Researcher: What surface does this nanobody cover on its target?

Modeller: It covers a largely hydrophobic, helical patch, bordered by charged strand and loop residues, on the small subunit of phosphomevalonate dehydratase from Methanococcoides burtonii. All structures and binding effects here are computed predictions, not measurements.

Researcher: Numbering runs sequentially along each chain, without an antibody scheme.

The target is: MVTIKIECRTIARGVAEGEVLLSEDALSFLGNVDPKTGVVVDPGHAIYGECIRDKILVFPHGKGSTVGSYVIYQLKKNNVSPAAMINIDSEPIVAVGAIISDIPLVDRLDKDPFTIFKNGDRVKVDSTSGFVELMDR

The starting binder is: QLQLVESGGGLVQAGGSMRLSCAASGFIGDLVFGWHRQAPGKQRELVAKIFFDLTSYDDSVKGRFTISRDNTKNTVYLQMNSLKVEDTAVYYCAAELLTSYGRVEYWGQGTQVTVSS

Folding the sequences together gives this model.
Amino acid sequence: MVTIKIECRTIARGVAEGEVLLSEDALSFLGNVDPKTGVVVDPGHAIYGECIRDKILVFPHGKGSTVGSYVIYQLKKNNVSPAAMINIDSEPIVAVGAIISDIPLVDRLDKDPFTIFKNGDRVKVDSTSGFVELMDR
Amino acid sequence: QLQLVESGGGLVQAGGSMRLSCAASGFIGDLVFGWHRQAPGKQRELVAKIFFDLTSYDDSVKGRFTISRDNTKNTVYLQMNSLKVEDTAVYYCAAELLTSYGRVEYWGQGTQVTVSS
Repeated sequence: MVTIKIECRTIARGVAEGEVLLSEDALSFLGNVDPKTGVVVDPGHAIYGECIRDKILVFPHGKGSTVGSYVIYQLKKNNVSPAAMINIDSEPIVAVGAIISDIPLVDRLDKDPFTIFKNGDRVKVDSTSGFVELMDR
Repeated sequence: QLQLVESGGGLVQAGGSMRLSCAASGFIGDLVFGWHRQAPGKQRELVAKIFFDLTSYDDSVKGRFTISRDNTKNTVYLQMNSLKVEDTAVYYCAAELLTSYGRVEYWGQGTQVTVSS
């Protein structure tokens, strides 16, 4: 079976594997996500009702204040965080949250993740080595 | 740019305690600081991180090590209790910053910690 390997920039080191959840909307962790459940609770958000727990969460970038970094930390402590995150271009709020919470985070993939991934795809994020691998198929 | 200087290492008996210090040459508030260690013949591994009041620890040190910071002194600490021989390593202080040009890391020169049985 042939796998697709995509180079990327390392933001928060680590390795994780999981199913892709694509969010075309930017994500404000304060306001969009319930830190106790990992469920997206803002009815206006593109992935409203989805749970981010153990997903490879793909979104363009975060938004909001440093409080969002604390929400990411709470998600990790509650065992409902993503397994890893992929951004188009990471911003400091999500980057800091990922780093302090030990959640792998990469950005600037050599191929557009919204073009090459579909919801449910199994993906390995090797942020430590700087690549993402589309597994299965 | 930012300079980091570790101190406090040395020789200690197993079961003992030691505190490492990492003095920063500038303001530390918005940075993620970490302690890493490298034992002989092994890869450098993360020990602990701190961002404001948020902390994260490697499982091998949870309950024994405490990372903390004093912003008035621009200093980050690693309190190491119940030391084991396997904690023997060179300990490095590091800081991380994300810029528009990439991720920037600052590293200290390291301090040796030796735990004797």

What does I50Y+L54A, in CDR2, do in round one?

Modeller: It is predicted to diminish binding greatly. Binder L54 lies against target Y70, Y73 and I100, while binder I50 only grazes I100. The variant cannot be placed reliably. Alanine may leave that patch uncovered, or tyrosine may crowd its neighbours. The start remains the running best.

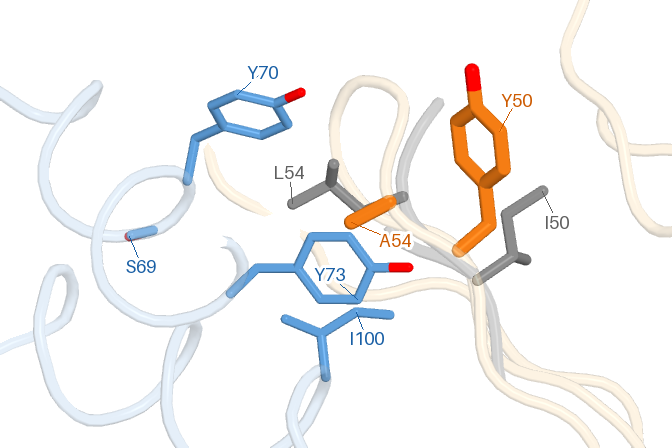
I50Y+L54A near target Y70, Y73 and I100, with old side chains gray, new ones orange and target residues blue. Only one of the repeated predictions is pictured each time, with dashes for its possible hydrogen bonds; the discussion ignores those that don't recur across predictions.

Researcher: And L54M+S56M, in the same loop?

Modeller: Predicted binding is about unchanged, so neither is kept. Binder M54 covers the same target residues as leucine. Position 56 trades a hydrogen bond to target D102 for contact with target K76 and S101. Among other shifts, binder K49 loses its salt bridge to D102 and the binder's T55 backbone gains a hydrogen bond to target K77, so gains and losses may cancel.

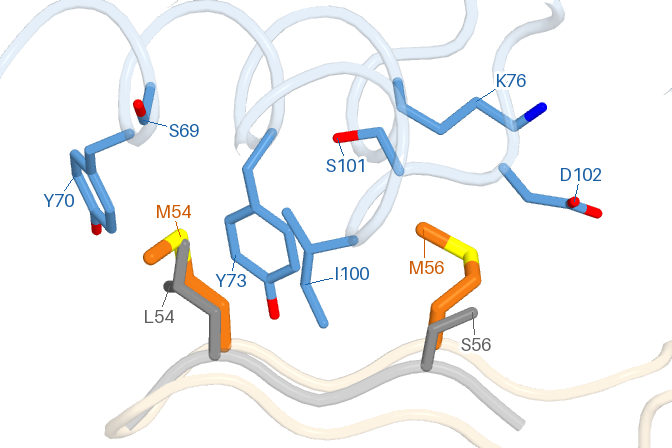
L54M+S56M beside target Y70, Y73, K76, S101 and D102.

Researcher: What about S56M alone?

Modeller: It too leaves predicted binding about level and is set aside. Methionine again exchanges the bond to target D102 for contact with S101, and binder F52 now meets target Y70. Comparing these rounds suggests that L54M is roughly neutral in that setting.

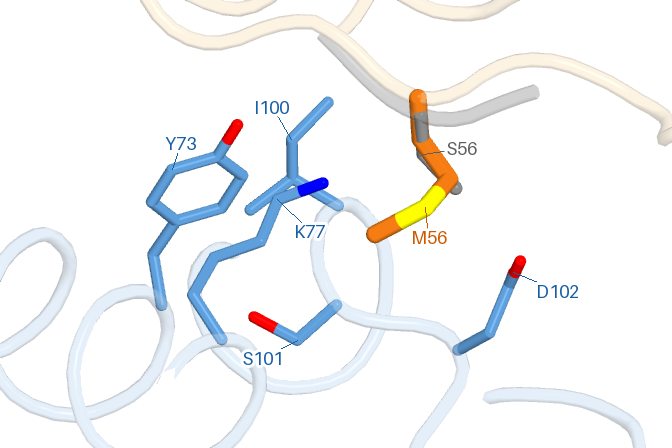
S56M with target I100, S101 and D102.

Researcher: Round four pairs CDR1 and CDR3 substitutions, V32I+R103P. How does it fare?

Modeller: The pair is predicted to diminish binding sharply. In the running best, binder V32 touches target V96 and I99, and binder R103 rests on target I11. No dependable arrangement emerges afterwards. Proline restricts the backbone and could distort CDR3, though this round cannot separate the substitutions.

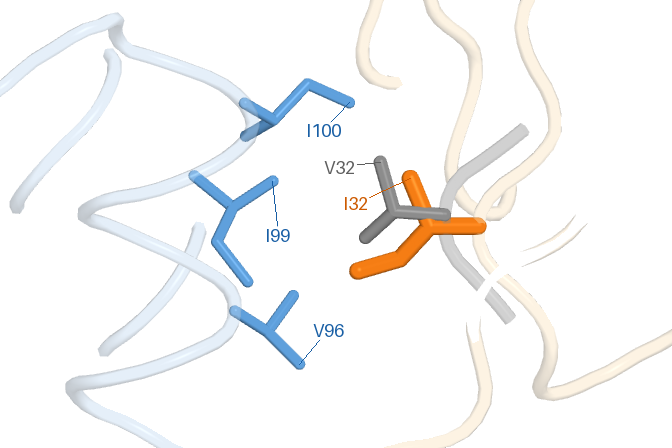
V32I beside target V96, I99 and I100.

Researcher: What comes of D53G+S56K in CDR2?

Modeller: Binding is predicted to diminish greatly. Binder D53 and S56 make hydrogen bonds to target Y70 and D102 respectively, and the variant's position is too uncertain to show what replaces them. Lysine could in principle pair with D102, but glycine may loosen the loop. Either substitution could be responsible.

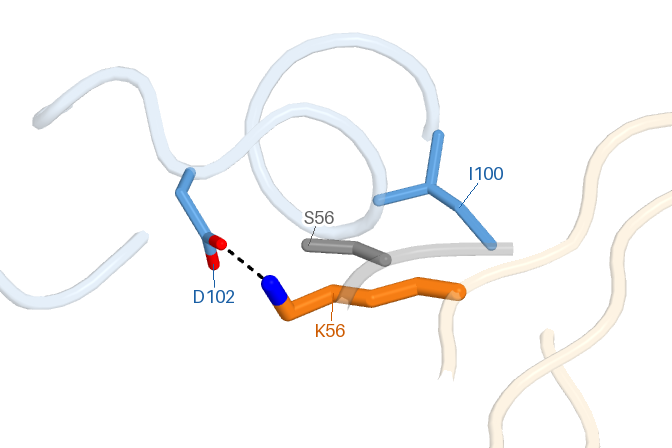
S56K near target I100 and D102.

Researcher: What if R103E reverses a charge in CDR3?

Modeller: That is predicted to diminish binding. Binder R103 sits near the similarly positive target R13, so glutamate looks attractive on paper, yet the variant has no reliable placement. Perhaps the shorter, acidic side chain cannot replace the contact between arginine's hydrocarbon stem and target I11.

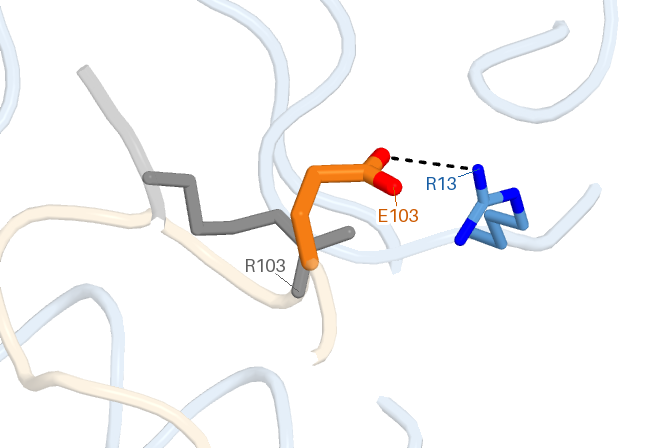
R103E and target R13, with the old binder overlaid on the new pose.

Researcher: How about L54V+T55Y in round seven?

Modeller: Together they are predicted to diminish binding by a wide margin. Both positions engage target Y73, binder L54 through its side chain and T55 through its backbone. The new contacts are unresolved. Valine may be too short to reach the aromatic patch, or the added tyrosine may disturb CDR2.

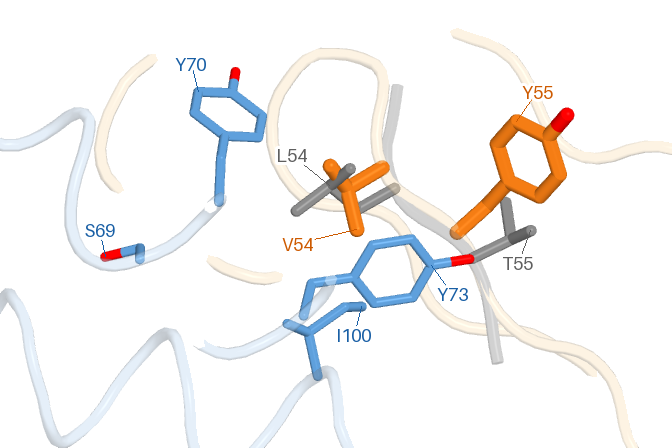
L54V+T55Y near target Y70, Y73 and I100.

Researcher: And T55G by itself?

Modeller: It is predicted to diminish binding slightly. The hydrogen bond to target Y73 survives, since it uses the binder's backbone. However, binder S56 switches its hydrogen bond from target D102 to the backbone of target I100, and binder K49 stops resting against target I99. Glycine may let the loop settle differently.

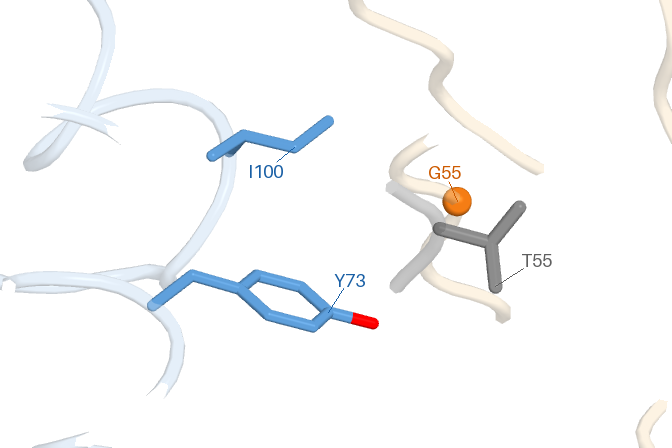
T55G with target Y73 and I100.

Researcher: L54F+E105Y puts aromatic rings into CDR2 and CDR3. What follows?

Modeller: Predicted binding is greatly diminished. The pair replaces the leucine facing target Y70, Y73 and I100 and removes the charge behind binder E105's salt bridge to target R13. With no trustworthy model of the complex, a poorly fitting ring and the lost charge are both plausible causes.

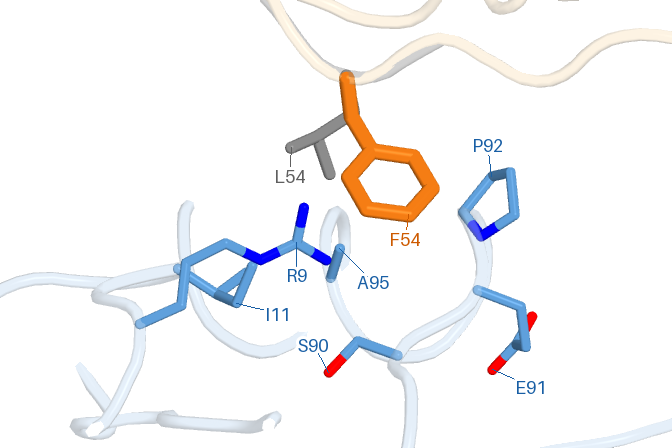
L54F with target R9, I11, P92 and A95, the old binder overlaid on the new pose.

Researcher: What does L98Q do in CDR3?

Modeller: This substitution is predicted to diminish binding. Binder L98 lies along target S90, E91 and A95, whereas the glutamine variant cannot be positioned with confidence. Glutamine is similar in size but polar, which suggests that this site prefers a hydrophobic side chain.

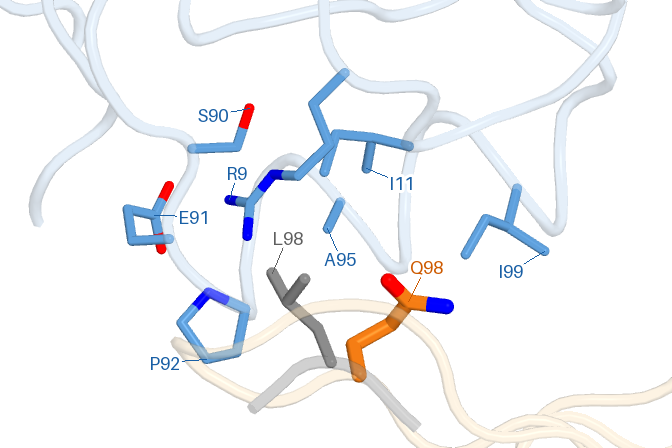
L98Q near target S90, E91, P92 and A95.

Researcher: Round eleven is K49W+T55W, in CDR2. What is the outcome?

Modeller: It is predicted to diminish binding severely, so the start is still the running best. Binder K49 touches target I99, hydrogen bonds to its backbone and forms a salt bridge with target D102. Tryptophan cannot supply that charge, and the large rings may crowd the interface, though where they would sit is unclear.

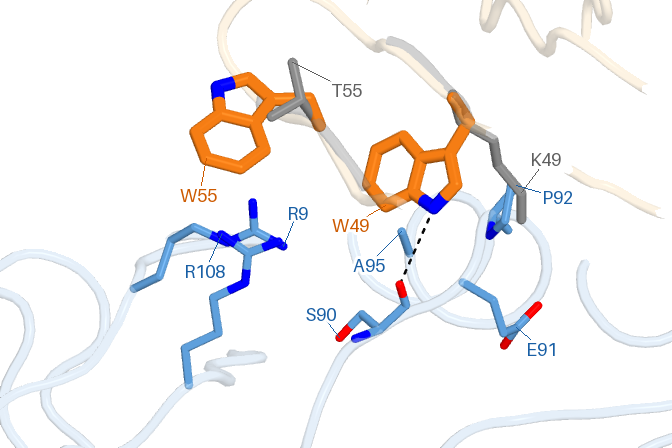
K49W+T55W with target S90, E91, P92 and R108, the old binder overlaid on the new pose.

Researcher: What happens with V32I+L54M?

Modeller: This pair is predicted to boost binding and becomes the running best. Binder I32 keeps valine's partners, target V96 and I99, and binder M54 keeps target Y70, Y73 and I100. Elsewhere, binder L98 gains contact with I99, while binder D53 loses its hydrogen bond to Y70. A slightly larger isoleucine and a flexible methionine may fit the hydrophobic surface more closely, but neither can take the credit alone. The result also makes proline the likelier cause of the loss in round four.

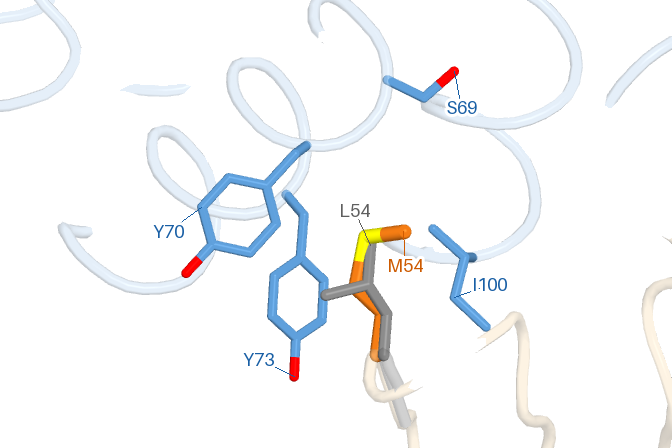
L54M beside target Y70, Y73 and I100.

Researcher: On that background, what does S100T do in CDR3?

Modeller: No real change in binding is predicted, and serine stays. Binder S100 only brushes target P92, while threonine, with its extra methyl group, sits against it. Binder E96 also gains a salt bridge to target R13. The contacts don't explain why these additions bring no benefit.

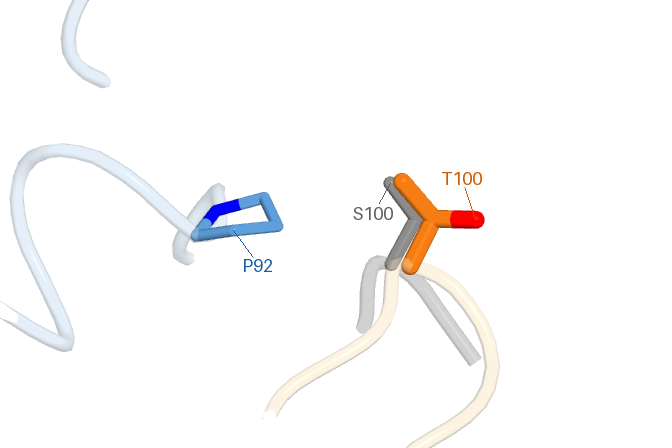
S100T next to target P92.

Researcher: And K49V+R103K?

Modeller: These are predicted to diminish binding greatly. In the running best, binder K49 bonds to target D102 and the I99 backbone, and binder R103 hydrogen bonds to the backbone of target I11. The variant finds no convincing placement. Valine cannot make lysine's polar contacts, and lysine may not reproduce arginine's, so both could contribute.

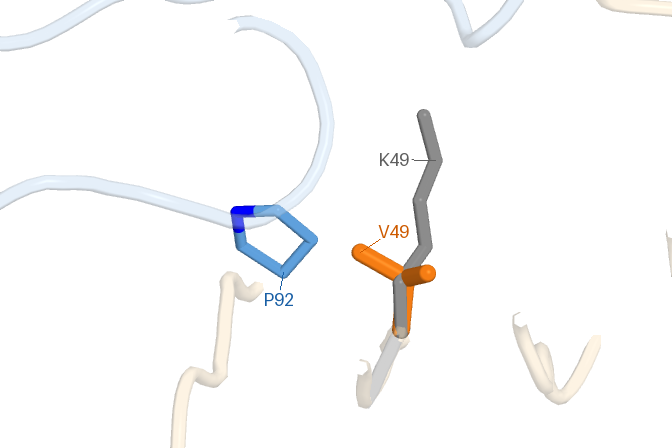
K49V and target P92, with the old binder overlaid on the new pose.

Researcher: What about L98V in round fifteen?

Modeller: It is predicted to boost binding slightly and joins the running best. Binder L98 touches target A95, V96 and I99 at this stage, whereas valine meets target P92 and V96. The compact side chain may sit more comfortably against this helix while keeping the hydrophobic character that glutamine lacks.

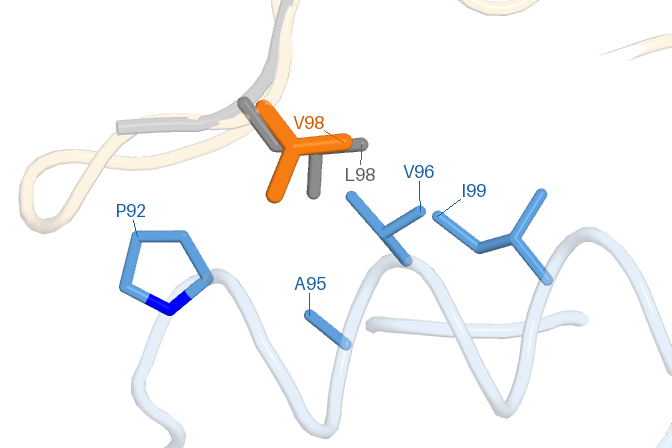
L98V among target P92, A95, V96 and I99.

Researcher: How does T55Y behave alone?

Modeller: Predicted binding holds about steady, so threonine is retained. The backbone hydrogen bond to target Y73 persists, binder K49 gains side-chain contact with target I99, and binder S56 bonds to the backbone of target I100. Tolerance of tyrosine points toward L54V as the trouble in round seven, although the background now differs.

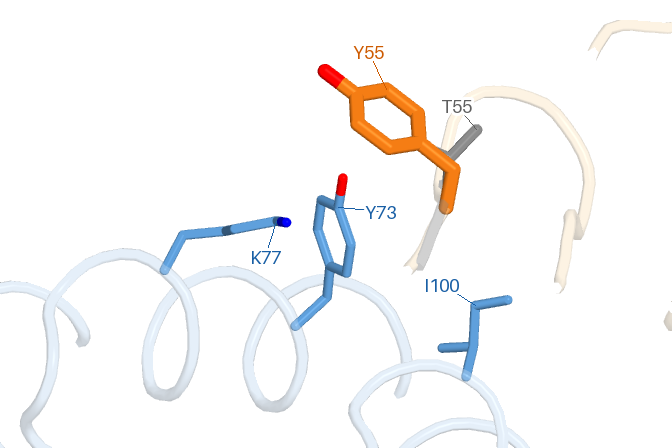
T55Y near target Y73, K77 and I100.

Researcher: What does S56M+Y101R give?

Modeller: Binding is expected to stay much the same, and the pair is dropped. Binder M56 touches target S101 in place of serine's bond to D102, and binder K49 loses its salt bridge. In CDR3, binder Y101 only skims target R9, while R101 makes a backbone hydrogen bond to it. These shifts may offset each other.

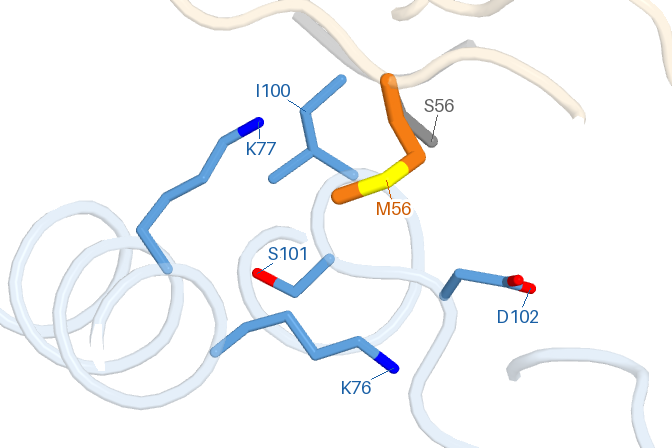
S56M beside target K76, S101 and D102.

Researcher: And S56R+R103L?

Modeller: The combination is predicted to boost binding and is carried forward. Binder R56 lies against target I100 and D102, forms a salt bridge with D102 and hydrogen bonds to the backbone of target I99. Binder K49 gives up those same polar contacts and rests on I99. Meanwhile, binder L103 loses arginine's hydrogen bond to the target I11 backbone, but covers I11 and I99 and removes a positive charge near target R13. Better charge pairing, added hydrophobic contact or both could account for the gain.

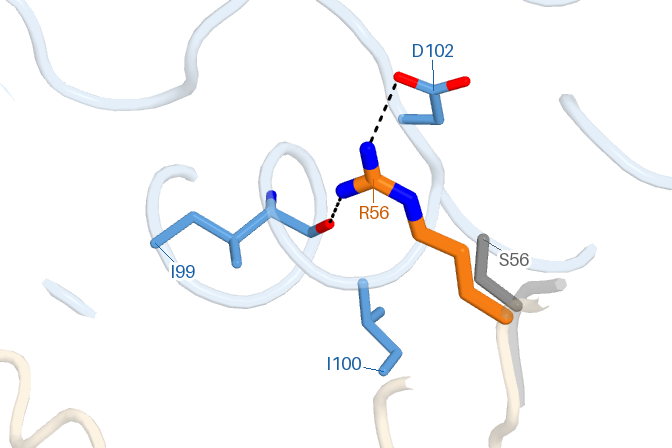
S56R with target I99, I100 and D102.

Researcher: What does Y101R+L103Q do in CDR3?

Modeller: It is predicted to diminish binding, though with some doubt, and the running best stands. Binder Y101 has a backbone hydrogen bond to target R9 in this background. Arginine instead touches target R9 and I11 and bonds to the target S90 backbone, but puts positive charge beside R9. Binder Q103 keeps no consistent contact where leucine covers target I11 and I99, and binder E105 loses its salt bridge to target R13. Lost hydrophobic contact and poorer charge matching may both matter.

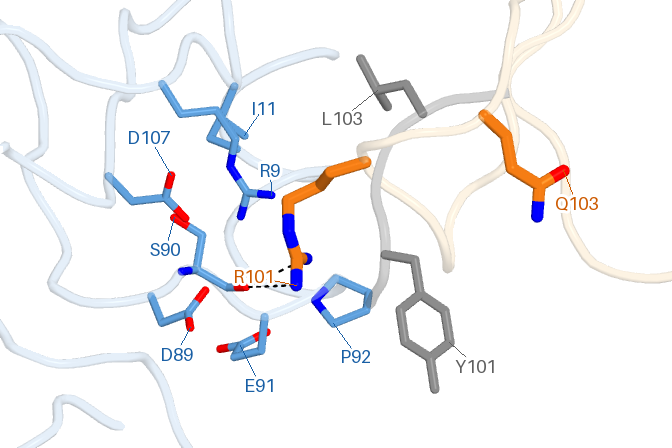
Y101R+L103Q near target R9, I11 and S90, with the old binder overlaid on the new pose.

Researcher: Which design is best overall?

Modeller: The one carrying V32I+L54M+S56R+L98V+R103L. Together these are predicted to boost binding greatly over the start, with moderate confidence in the modelled interface.

Its sequence is: QLQLVESGGGLVQAGGSMRLSCAASGFIGDLIFGWHRQAPGKQRELVAKIFFDMTRYDDSVKGRFTISRDNTKNTVYLQMNSLKVEDTAVYYCAAELVTSYGLVEYWGQGTQVTVSS

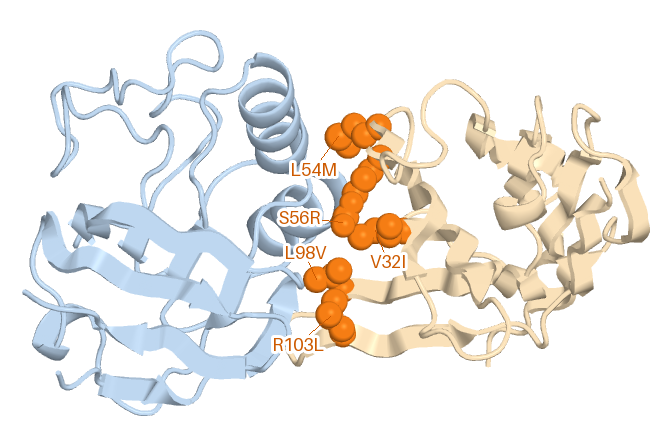
The whole final complex, with the target pale blue, the binder pale orange and side chains that differ from the start as orange spheres.

Researcher: So what does this target want from a binder?

Modeller: The predictions favor hydrophobic side chains of moderate size over the target helix bearing P92, V96, I99 and I100, supplied by binder I32 and V98 alongside the aromatic F51. Methionine or leucine at binder position 54 suits target Y70 and Y73, and leucine at binder position 103 spans target I11 and I99. Around that core they favor complementary charges, with binder R56 facing target D102 and binder E105 facing target R13. Binder position 55 bonds through its backbone and accepts threonine or tyrosine, with glycine slightly poorer.

They argue against glutamine at binder position 98 and glutamate at 103. With less certainty, because these come only in pairs, they also disfavor small or aromatic residues at 54, proline or glutamine at 103, and replacing binder K49, D53 or E105.